# Nanobody variants against a DUF86 domain-containing protein

The target is a DUF86 domain-containing protein from Thermodesulfobacterium.

Target sequence: MVYFIRARSYFKYVQDLLKDLHLYKTKPEEFRKKAREIFQTGLKALWSLSQITPPDHPPSFQEIWQKALESVDPEDQEVLLEAKKIVFSEDKEIDEVFNTLKNFSSVIQKTLKPIL

Starting nanobody, numbered sequentially along the chain: QWQLVESGGGLVQAGGSLRLSCTASGFPNPVDRMGWYRQTAGNEREWVAFISGDVFPNYADSVEGRFTISRDNAKNTVYLQMNSLKPEDTAVYYCAALLKRPSTGKEVIYWGQGTPVTVSS

Modelled complex:
Amino acid sequence: MVYFIRARSYFKYVQDLLKDLHLYKTKPEEFRKKAREIFQTGLKALWSLSQITPPDHPPSFQEIWQKALESVDPEDQEVLLEAKKIVFSEDKEIDEVFNTLKNFSSVIQKTLKPIL
Amino acid sequence: QWQLVESGGGLVQAGGSLRLSCTASGFPNPVDRMGWYRQTAGNEREWVAFISGDVFPNYADSVEGRFTISRDNAKNTVYLQMNSLKPEDTAVYYCAALLKRPSTGKEVIYWGQGTPVTVSS
Repeated sequence: MVYFIRARSYFKYVQDLLKDLHLYKTKPEEFRKKAREIFQTGLKALWSLSQITPPDHPPSFQEIWQKALESVDPEDQEVLLEAKKIVFSEDKEIDEVFNTLKNFSSVIQKTLKPIL
Repeated sequence: QWQLVESGGGLVQAGGSLRLSCTASGFPNPVDRMGWYRQTAGNEREWVAFISGDVFPNYADSVEGRFTISRDNAKNTVYLQMNSLKPEDTAVYYCAALLKRPSTGKEVIYWGQGTPVTVSS
């Protein structure tokens, strides 16, 4: 399925961005921008699992978010909620953001495992 | 009063690049969702790329990986970088702002005048 291929591609990009994220630890604004990019790309990986046909309108964040939440096991939904909170928070420590995104990436990997 | 002004269209060979800009003016609050649709002759407008705030871009399948949308909120301007252009990208590109009606919560599209892009083979 085209959308399983997209889910894998989005996740590969998440892994690549996360691998390089440490390069931005001394650049807080750029670090936070990359952290948000990792989060949004990870949500698109999960959202792609529920795609059947191309959307005929630009999907909203809420649409993507709801589908992403529904795609993971219920016990893993807390990881997504924490990632959402921390990525849009400007007062969190960089290491805390990094660790939260590593956990987020692990949930995506677990969820996509059947199609990897 | 409310205006969306596009620029940056033109003629380019396949494989080339163009950068579109759209500046919003006169809107009462920062427009949350802005982006582009495109239209070929005889067809409905199709969405291309949208960004919510400055951090949540989304792309139509046909342009994913080739187009990049970004936003400068200080200038109320969105940009569309179009790389690896193909003849099928030939269209009139319309800046669009998605505005939520307070009374219904439904989004309504406010359109720019359009900027033509031609990609030759």

All structures and effects on binding are computed, not measured, and reflect how a structure prediction model judges the interface.

## 1. N to R at position 58

Substituting N to R at position 58, in CDR2, gives a far poorer predicted binder than the starting design. N58 rests against target P59, whereas the variant cannot be placed reliably on the target. A long, charged side chain may fit badly beside this proline. The starting design remains the parent.

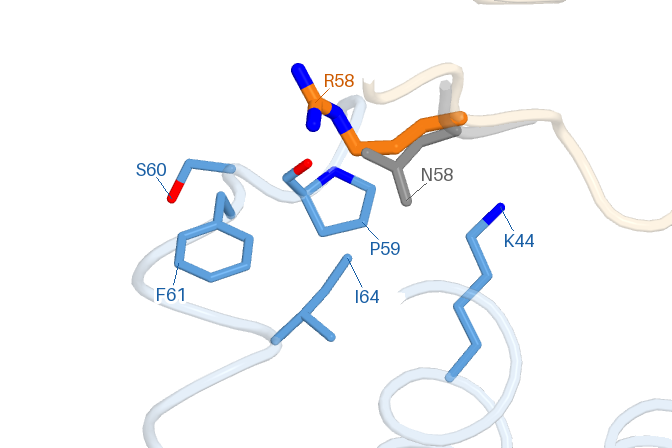
N to R at position 58, with the old side chain gray, the new one orange, and target residues including K44, P59 and I64 blue. These views use one predicted model apiece and draw its polar contacts as dashes; the text follows the consensus of the predictions, so the two can differ.

## 2. F to E at position 56

With F to E at position 56, in CDR2, computed binding goes down sharply. The parent's ring lies against target Q40, F61 and I64, and with glutamate no dependable complex emerges. A carboxylate is probably a poor cover for this largely hydrophobic patch.

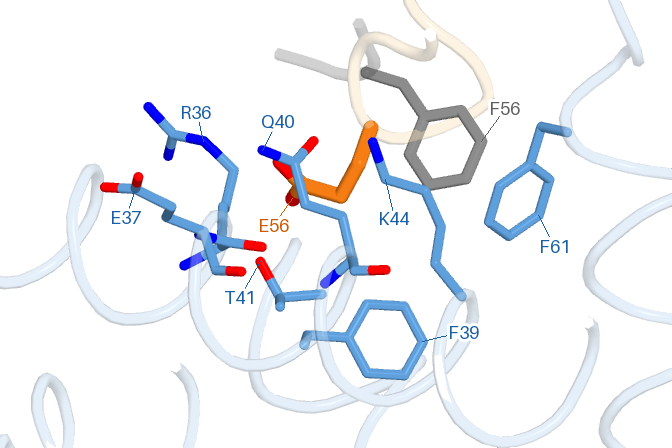
F to E at position 56, laid onto the parent's pose near target Q40, K44 and F61.

## 3. F to M at position 50

The CDR2 substitution F to M at position 50 makes predicted binding weaker. F50 sits against target P58, while the methionine variant's placement is uncertain. Aromatic rings pair well with proline, and a flexible chain may be an inadequate replacement.

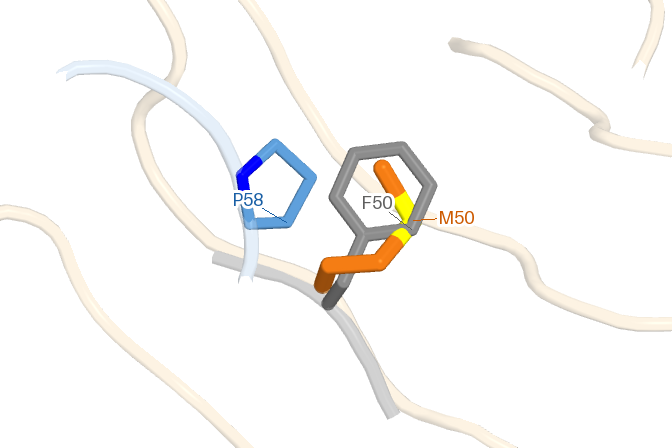
F to M at position 50, beside target P58.

## 4. L to I at position 98

With L to I at position 98, in CDR3, computed binding goes up sharply. Both side chains only graze target P58. Elsewhere, binder F56 gains a backbone hydrogen bond to target Q40, binder R33 trades its hydrogen bond to target P59 for packing, and binder D61 loses its packing and backbone bond with target R6.

These mixed changes do not readily explain so large a gain, although a branch nearer the backbone might steady the base of CDR3. This variant becomes the parent.

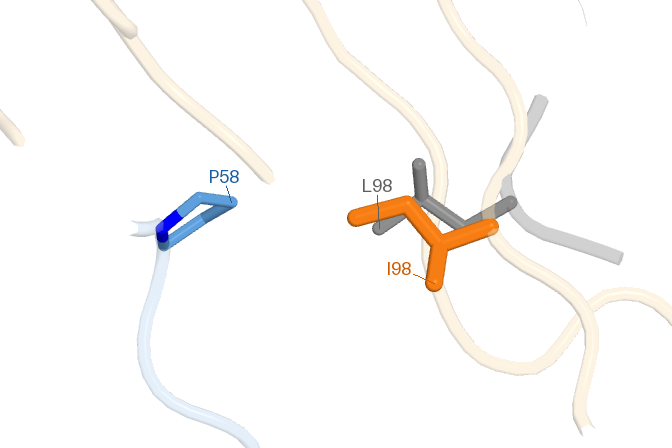
L to I at position 98, beside target P58.

## 5. S to G at position 52

Changing S to G at position 52, in CDR2, leaves predicted binding about the same. Serine's faint contact with target F61 disappears, as do the packing of binder V55 on target R36 and the backbone bond from binder F56 to target Q40. These contacts appear dispensable here, and the parent keeps S52.

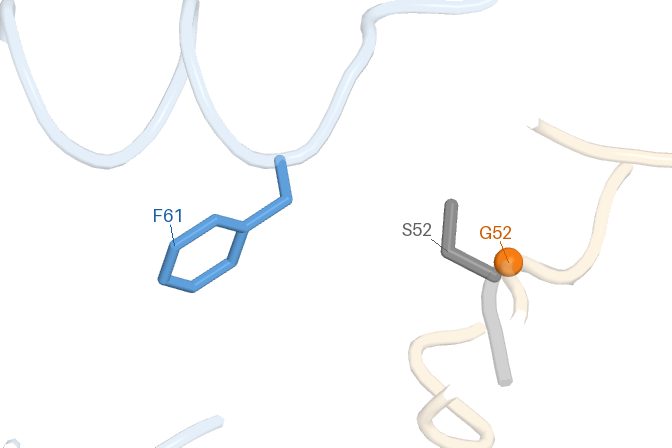
S to G at position 52, beside target F61.

## 6. F to G at position 56

The variant with F to G at position 56 is expected to be a much weaker binder. Where the ring covers target Q40, F61 and I64, glycine merely brushes Q40 and K44. Binder G53 and D54 form backbone bonds to target Q40, and D54 meets target F61, but this apparently cannot replace a large hydrophobic side chain.

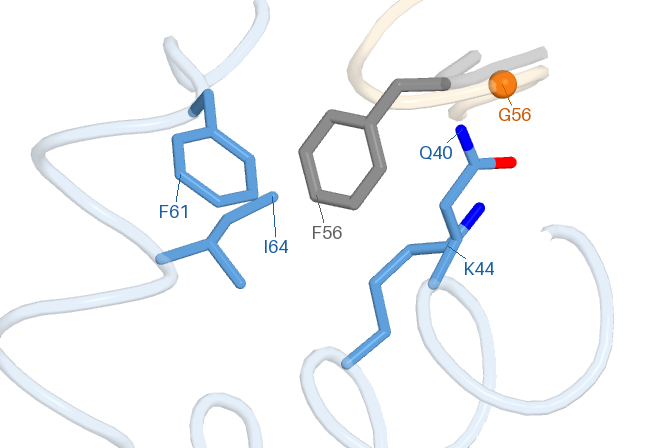
F to G at position 56, with target Q40, K44, F61 and I64.

## 7. D to G at position 32

Predicted binding is much weaker after D to G at position 32, in CDR1. Aspartate hardly reaches target S60, glycine makes no lasting contact, and neighbouring binder R33 stops packing against target P59. So little direct contact suggests an indirect role for D32, perhaps in holding the loop's shape.

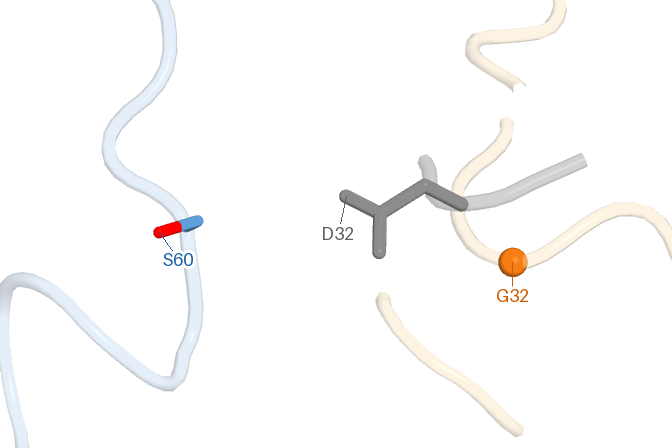
D to G at position 32, beside target S60.

## 8. R to Y at position 33

Substituting R to Y at position 33, in CDR1, yields a far poorer predicted binder. Arginine donates a hydrogen bond to the backbone of target P58 and lies along P59 and S60. The variant has no trustworthy pose, possibly because a rigid ring cannot reproduce that arrangement.

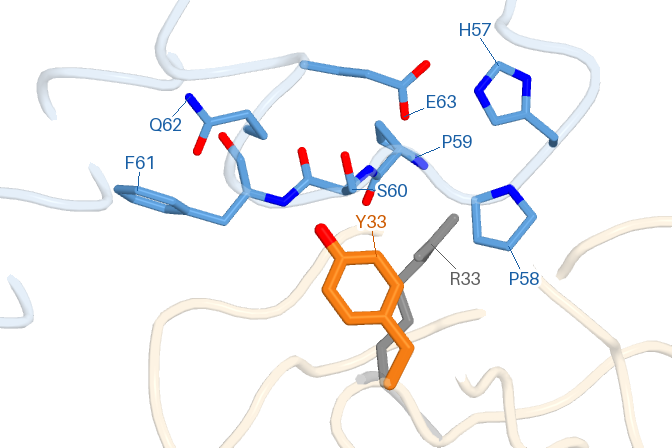
R to Y at position 33, laid onto the parent's pose near target P58, P59 and S60.

## 9. E to L at position 107

Computed binding goes down steeply with E to L at position 107, in CDR3. Glutamate makes only a glancing contact with target S60, yet with leucine the complex is no longer placed with confidence. The contacts do not explain this result.

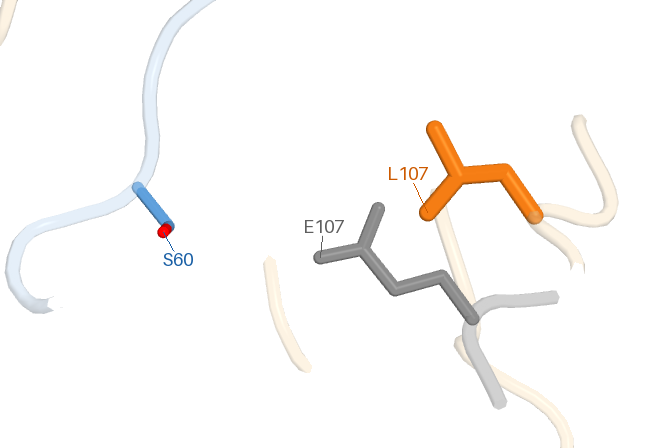
E to L at position 107, beside target S60.

## 10. R to D at position 33

With R to D at position 33, the nanobody is expected to be a far weaker binder. No reliable pose remains. Aspartate is short, oppositely charged and unable to donate arginine's hydrogen bond to the backbone of target P58, any of which could contribute.

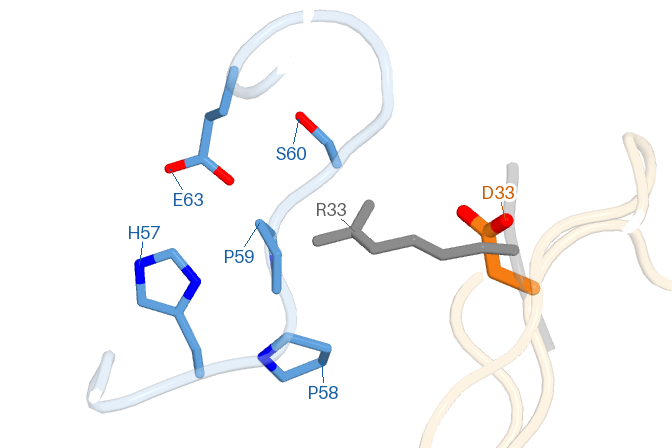
R to D at position 33, with target P58, P59, S60 and E63.

## 11. F to I at position 50

Changing F to I at position 50 makes predicted binding much weaker. Isoleucine still meets target P58, but the nanobody shifts. Binder Y37 and S52 gain hydrogen bonds to target H57 and F61 respectively, while binder W47 loses its bond to the backbone of target P55 and its packing on P59. The flat ring may help seat the surrounding residues.

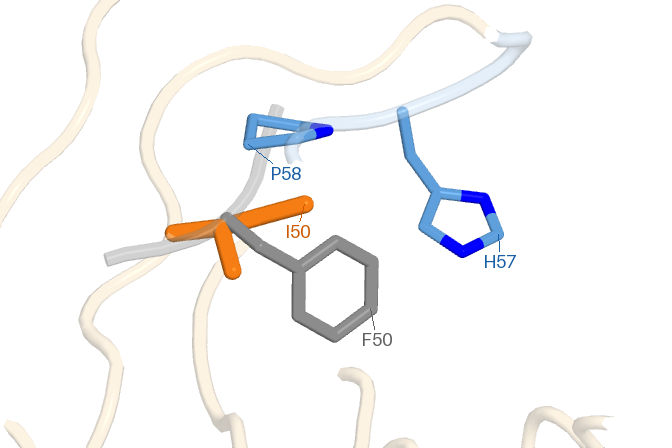
F to I at position 50, with target H57 and P58.

## 12. R to L at position 33

The substitution R to L at position 33 produces a much poorer predicted binder. Leucine preserves the packing against target P59 and S60 but cannot bond to the backbone of P58. Binder S52 picks up contacts, while binder W47 loses those with target P55 and P59. Packing alone seems insufficient at position 33.

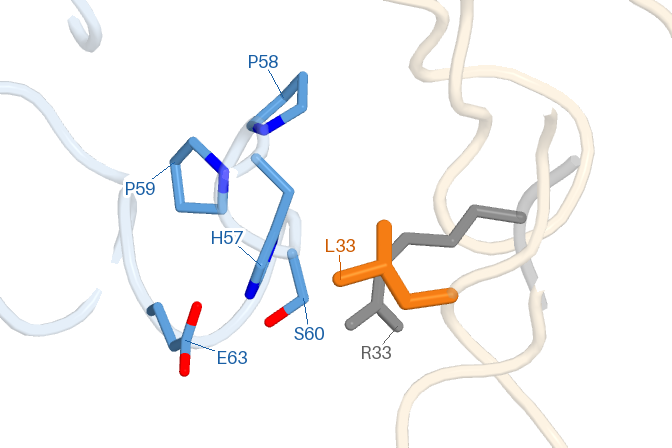
R to L at position 33, with target P58, P59 and S60.

## 13. N to V at position 58

Substituting N to V at position 58 gives a better predicted binder. Valine rests on target P59 as asparagine does, and its compact, nonpolar shape plausibly suits the proline ring better. Binder F56 and E64 gain packing on target K44 and Y10 respectively, although contacts are lost between binder V55, F56 and D61 and target R36, Q40 and Y3, in that order. The new parent carries V58 and I98.

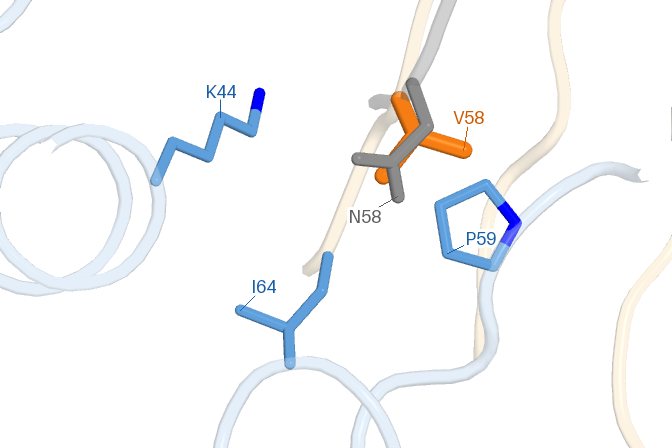
N to V at position 58, with target K44, P59 and I64.

## 14. R to I at position 33

With R to I at position 33, computed binding goes down markedly. Arginine's hold on target P58, P59 and S60 gives way to an uncertain placement. Like leucine, isoleucine has no side-chain donor and less reach, which probably accounts for the loss.

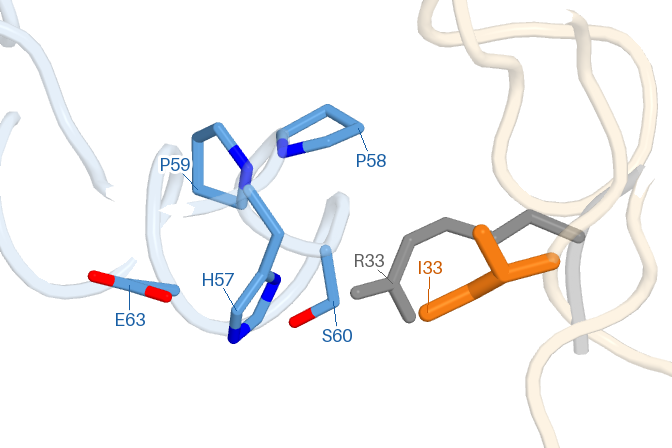
R to I at position 33, with target P58, P59 and S60.

## 15. R to Y at position 33 alongside V58

Repeating R to Y at position 33, now in the parent carrying V58, makes predicted binding weaker. This time tyrosine finds a place, leaning on target P58 and bonding to the backbone of P59, the reverse of arginine's roles. Contact with target S60 is lost, and binder F56 leaves target K44. The hydrogen bond may partly compensate, and the milder loss than in variant 8 suggests that a substitution's cost depends on its parent.

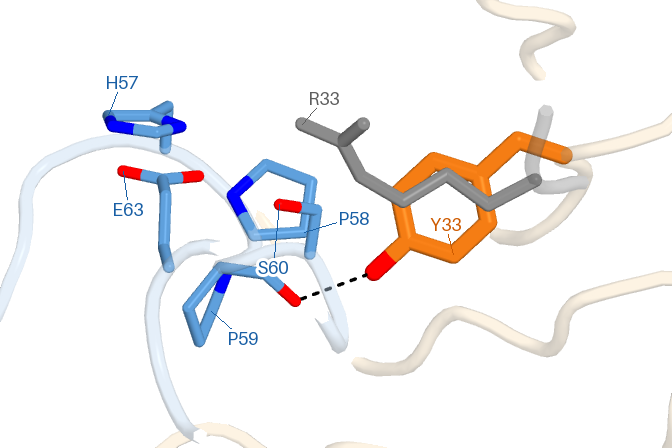
R to Y at position 33, with target H57, P58, P59 and S60.

## 16. F to Y at position 50

The variant with F to Y at position 50 is a far poorer predicted binder. It adds only a hydroxyl to the ring that meets target P58, yet no convincing complex results. That polar group may lack room or a hydrogen-bond partner.

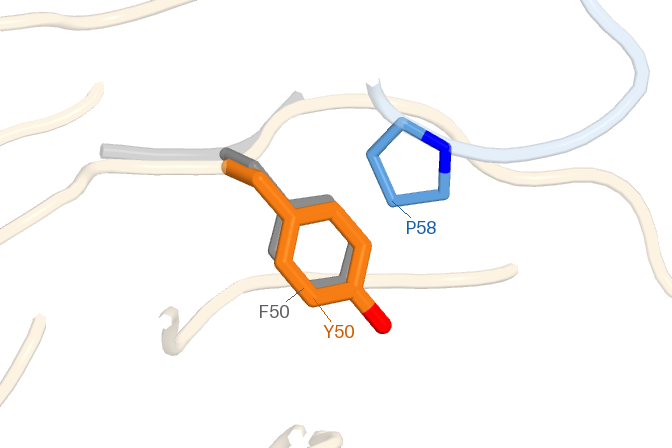
F to Y at position 50, beside target P58.

## 17. D to Y at position 32

Computed binding goes down with D to Y at position 32. The light touch on target S60 vanishes, and tyrosine finds no steady partner. Binder R33 rearranges, moving its packing from target P59 to P58 and bonding to the backbone of P59. This fits the idea that D32 helps position its neighbour.

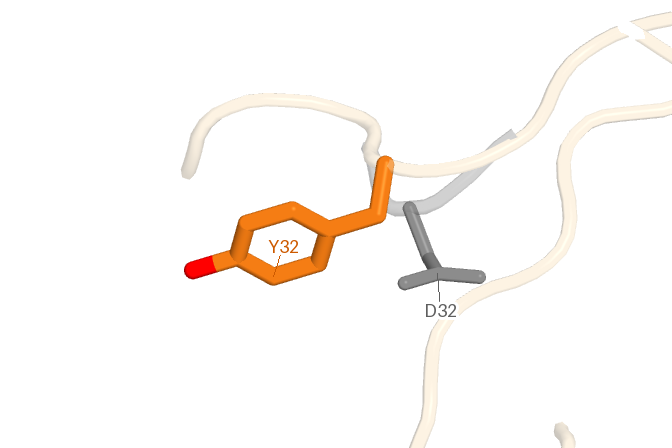
D to Y at position 32, with the parent laid onto the variant's pose and no target residue near enough to draw.

## 18. V to G at position 55

After V to G at position 55, in CDR2, predicted binding is stronger. The backbone hydrogen bond to target Q40 persists, while valine's contact with target F88 goes. Losing a contact does not explain the gain, though glycine may let the loop turn with less strain. G55 joins V58 and I98 in the parent.

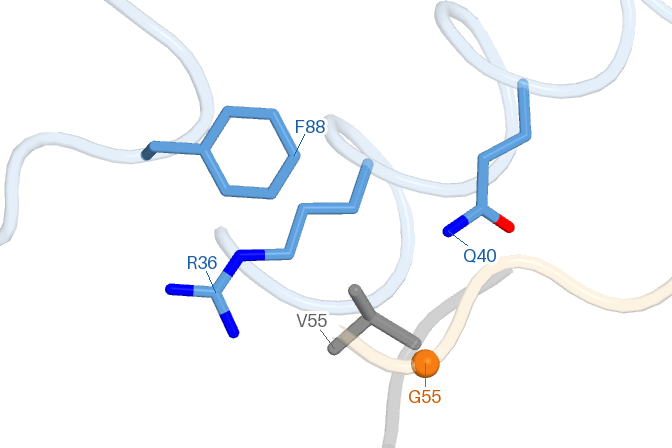
V to G at position 55, with target R36, Q40 and F88.

## 19. D to Q at position 32

With D to Q at position 32, the nanobody is expected to be a weaker binder. Glutamine loses aspartate's marginal contact with target S60, even as binder W47, D61 and E64 add packing on target P55, Y3 and R6 respectively. The contacts leave the cause unclear, but every replacement tried here removes a negative charge that may support CDR1.

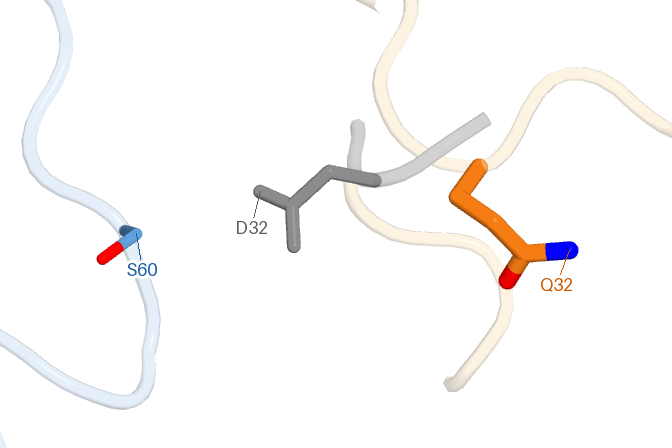
D to Q at position 32, beside target S60.

## What the predictions favor for this target

The best design is variant 18, which combines V to G at position 55, N to V at position 58 and L to I at position 98. Its interface is modelled with confidence, and its predicted binding is far stronger than that of the starting design.

Final sequence: QWQLVESGGGLVQAGGSLRLSCTASGFPNPVDRMGWYRQTAGNEREWVAFISGDGFPVYADSVEGRFTISRDNAKNTVYLQMNSLKPEDTAVYYCAAILKRPSTGKEVIYWGQGTPVTVSS

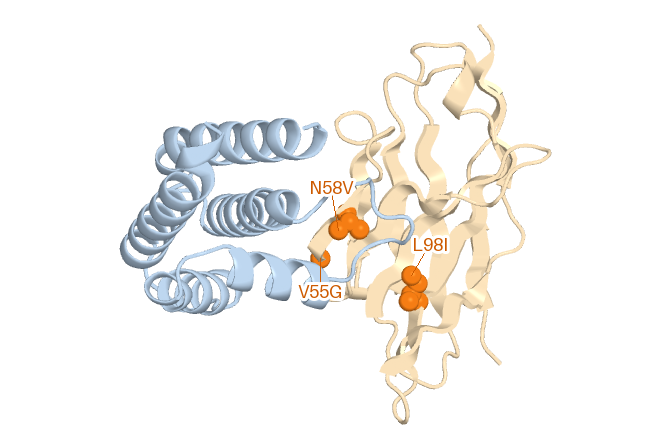
The whole final complex, with the target pale blue, the binder pale orange and the side chains that differ from the start as orange spheres.

The predictions favor a binder that wraps the target's proline-rich loop from P55 to S60, covering its rings and bonding to its backbone. On the binder, this calls for a long hydrogen-bond donor at R33, a plain aromatic ring at F50, and compact, branched hydrophobic side chains at V58 and I98, which lie against target P59 and P58 respectively. Framework W47 spans much of the loop, though no variant tests it.

On the neighbouring helices, the predictions favor a large hydrophobic ring at binder F56, covering target Q40, K44, F61 and I64. Binder G55 and P57 flank it with backbone bonds to target Q40 and K44. The acidic framework residues D61 and E64, also untested, form salt bridges with target R6 and hydrogen bonds to target Y3 and Y10.

The computed results argue against replacing binder R33, F50 or F56, and against arginine at position 58. They also favor keeping binder D32 and E107, even though both make little contact and E107 ends up near the like-charged target E63.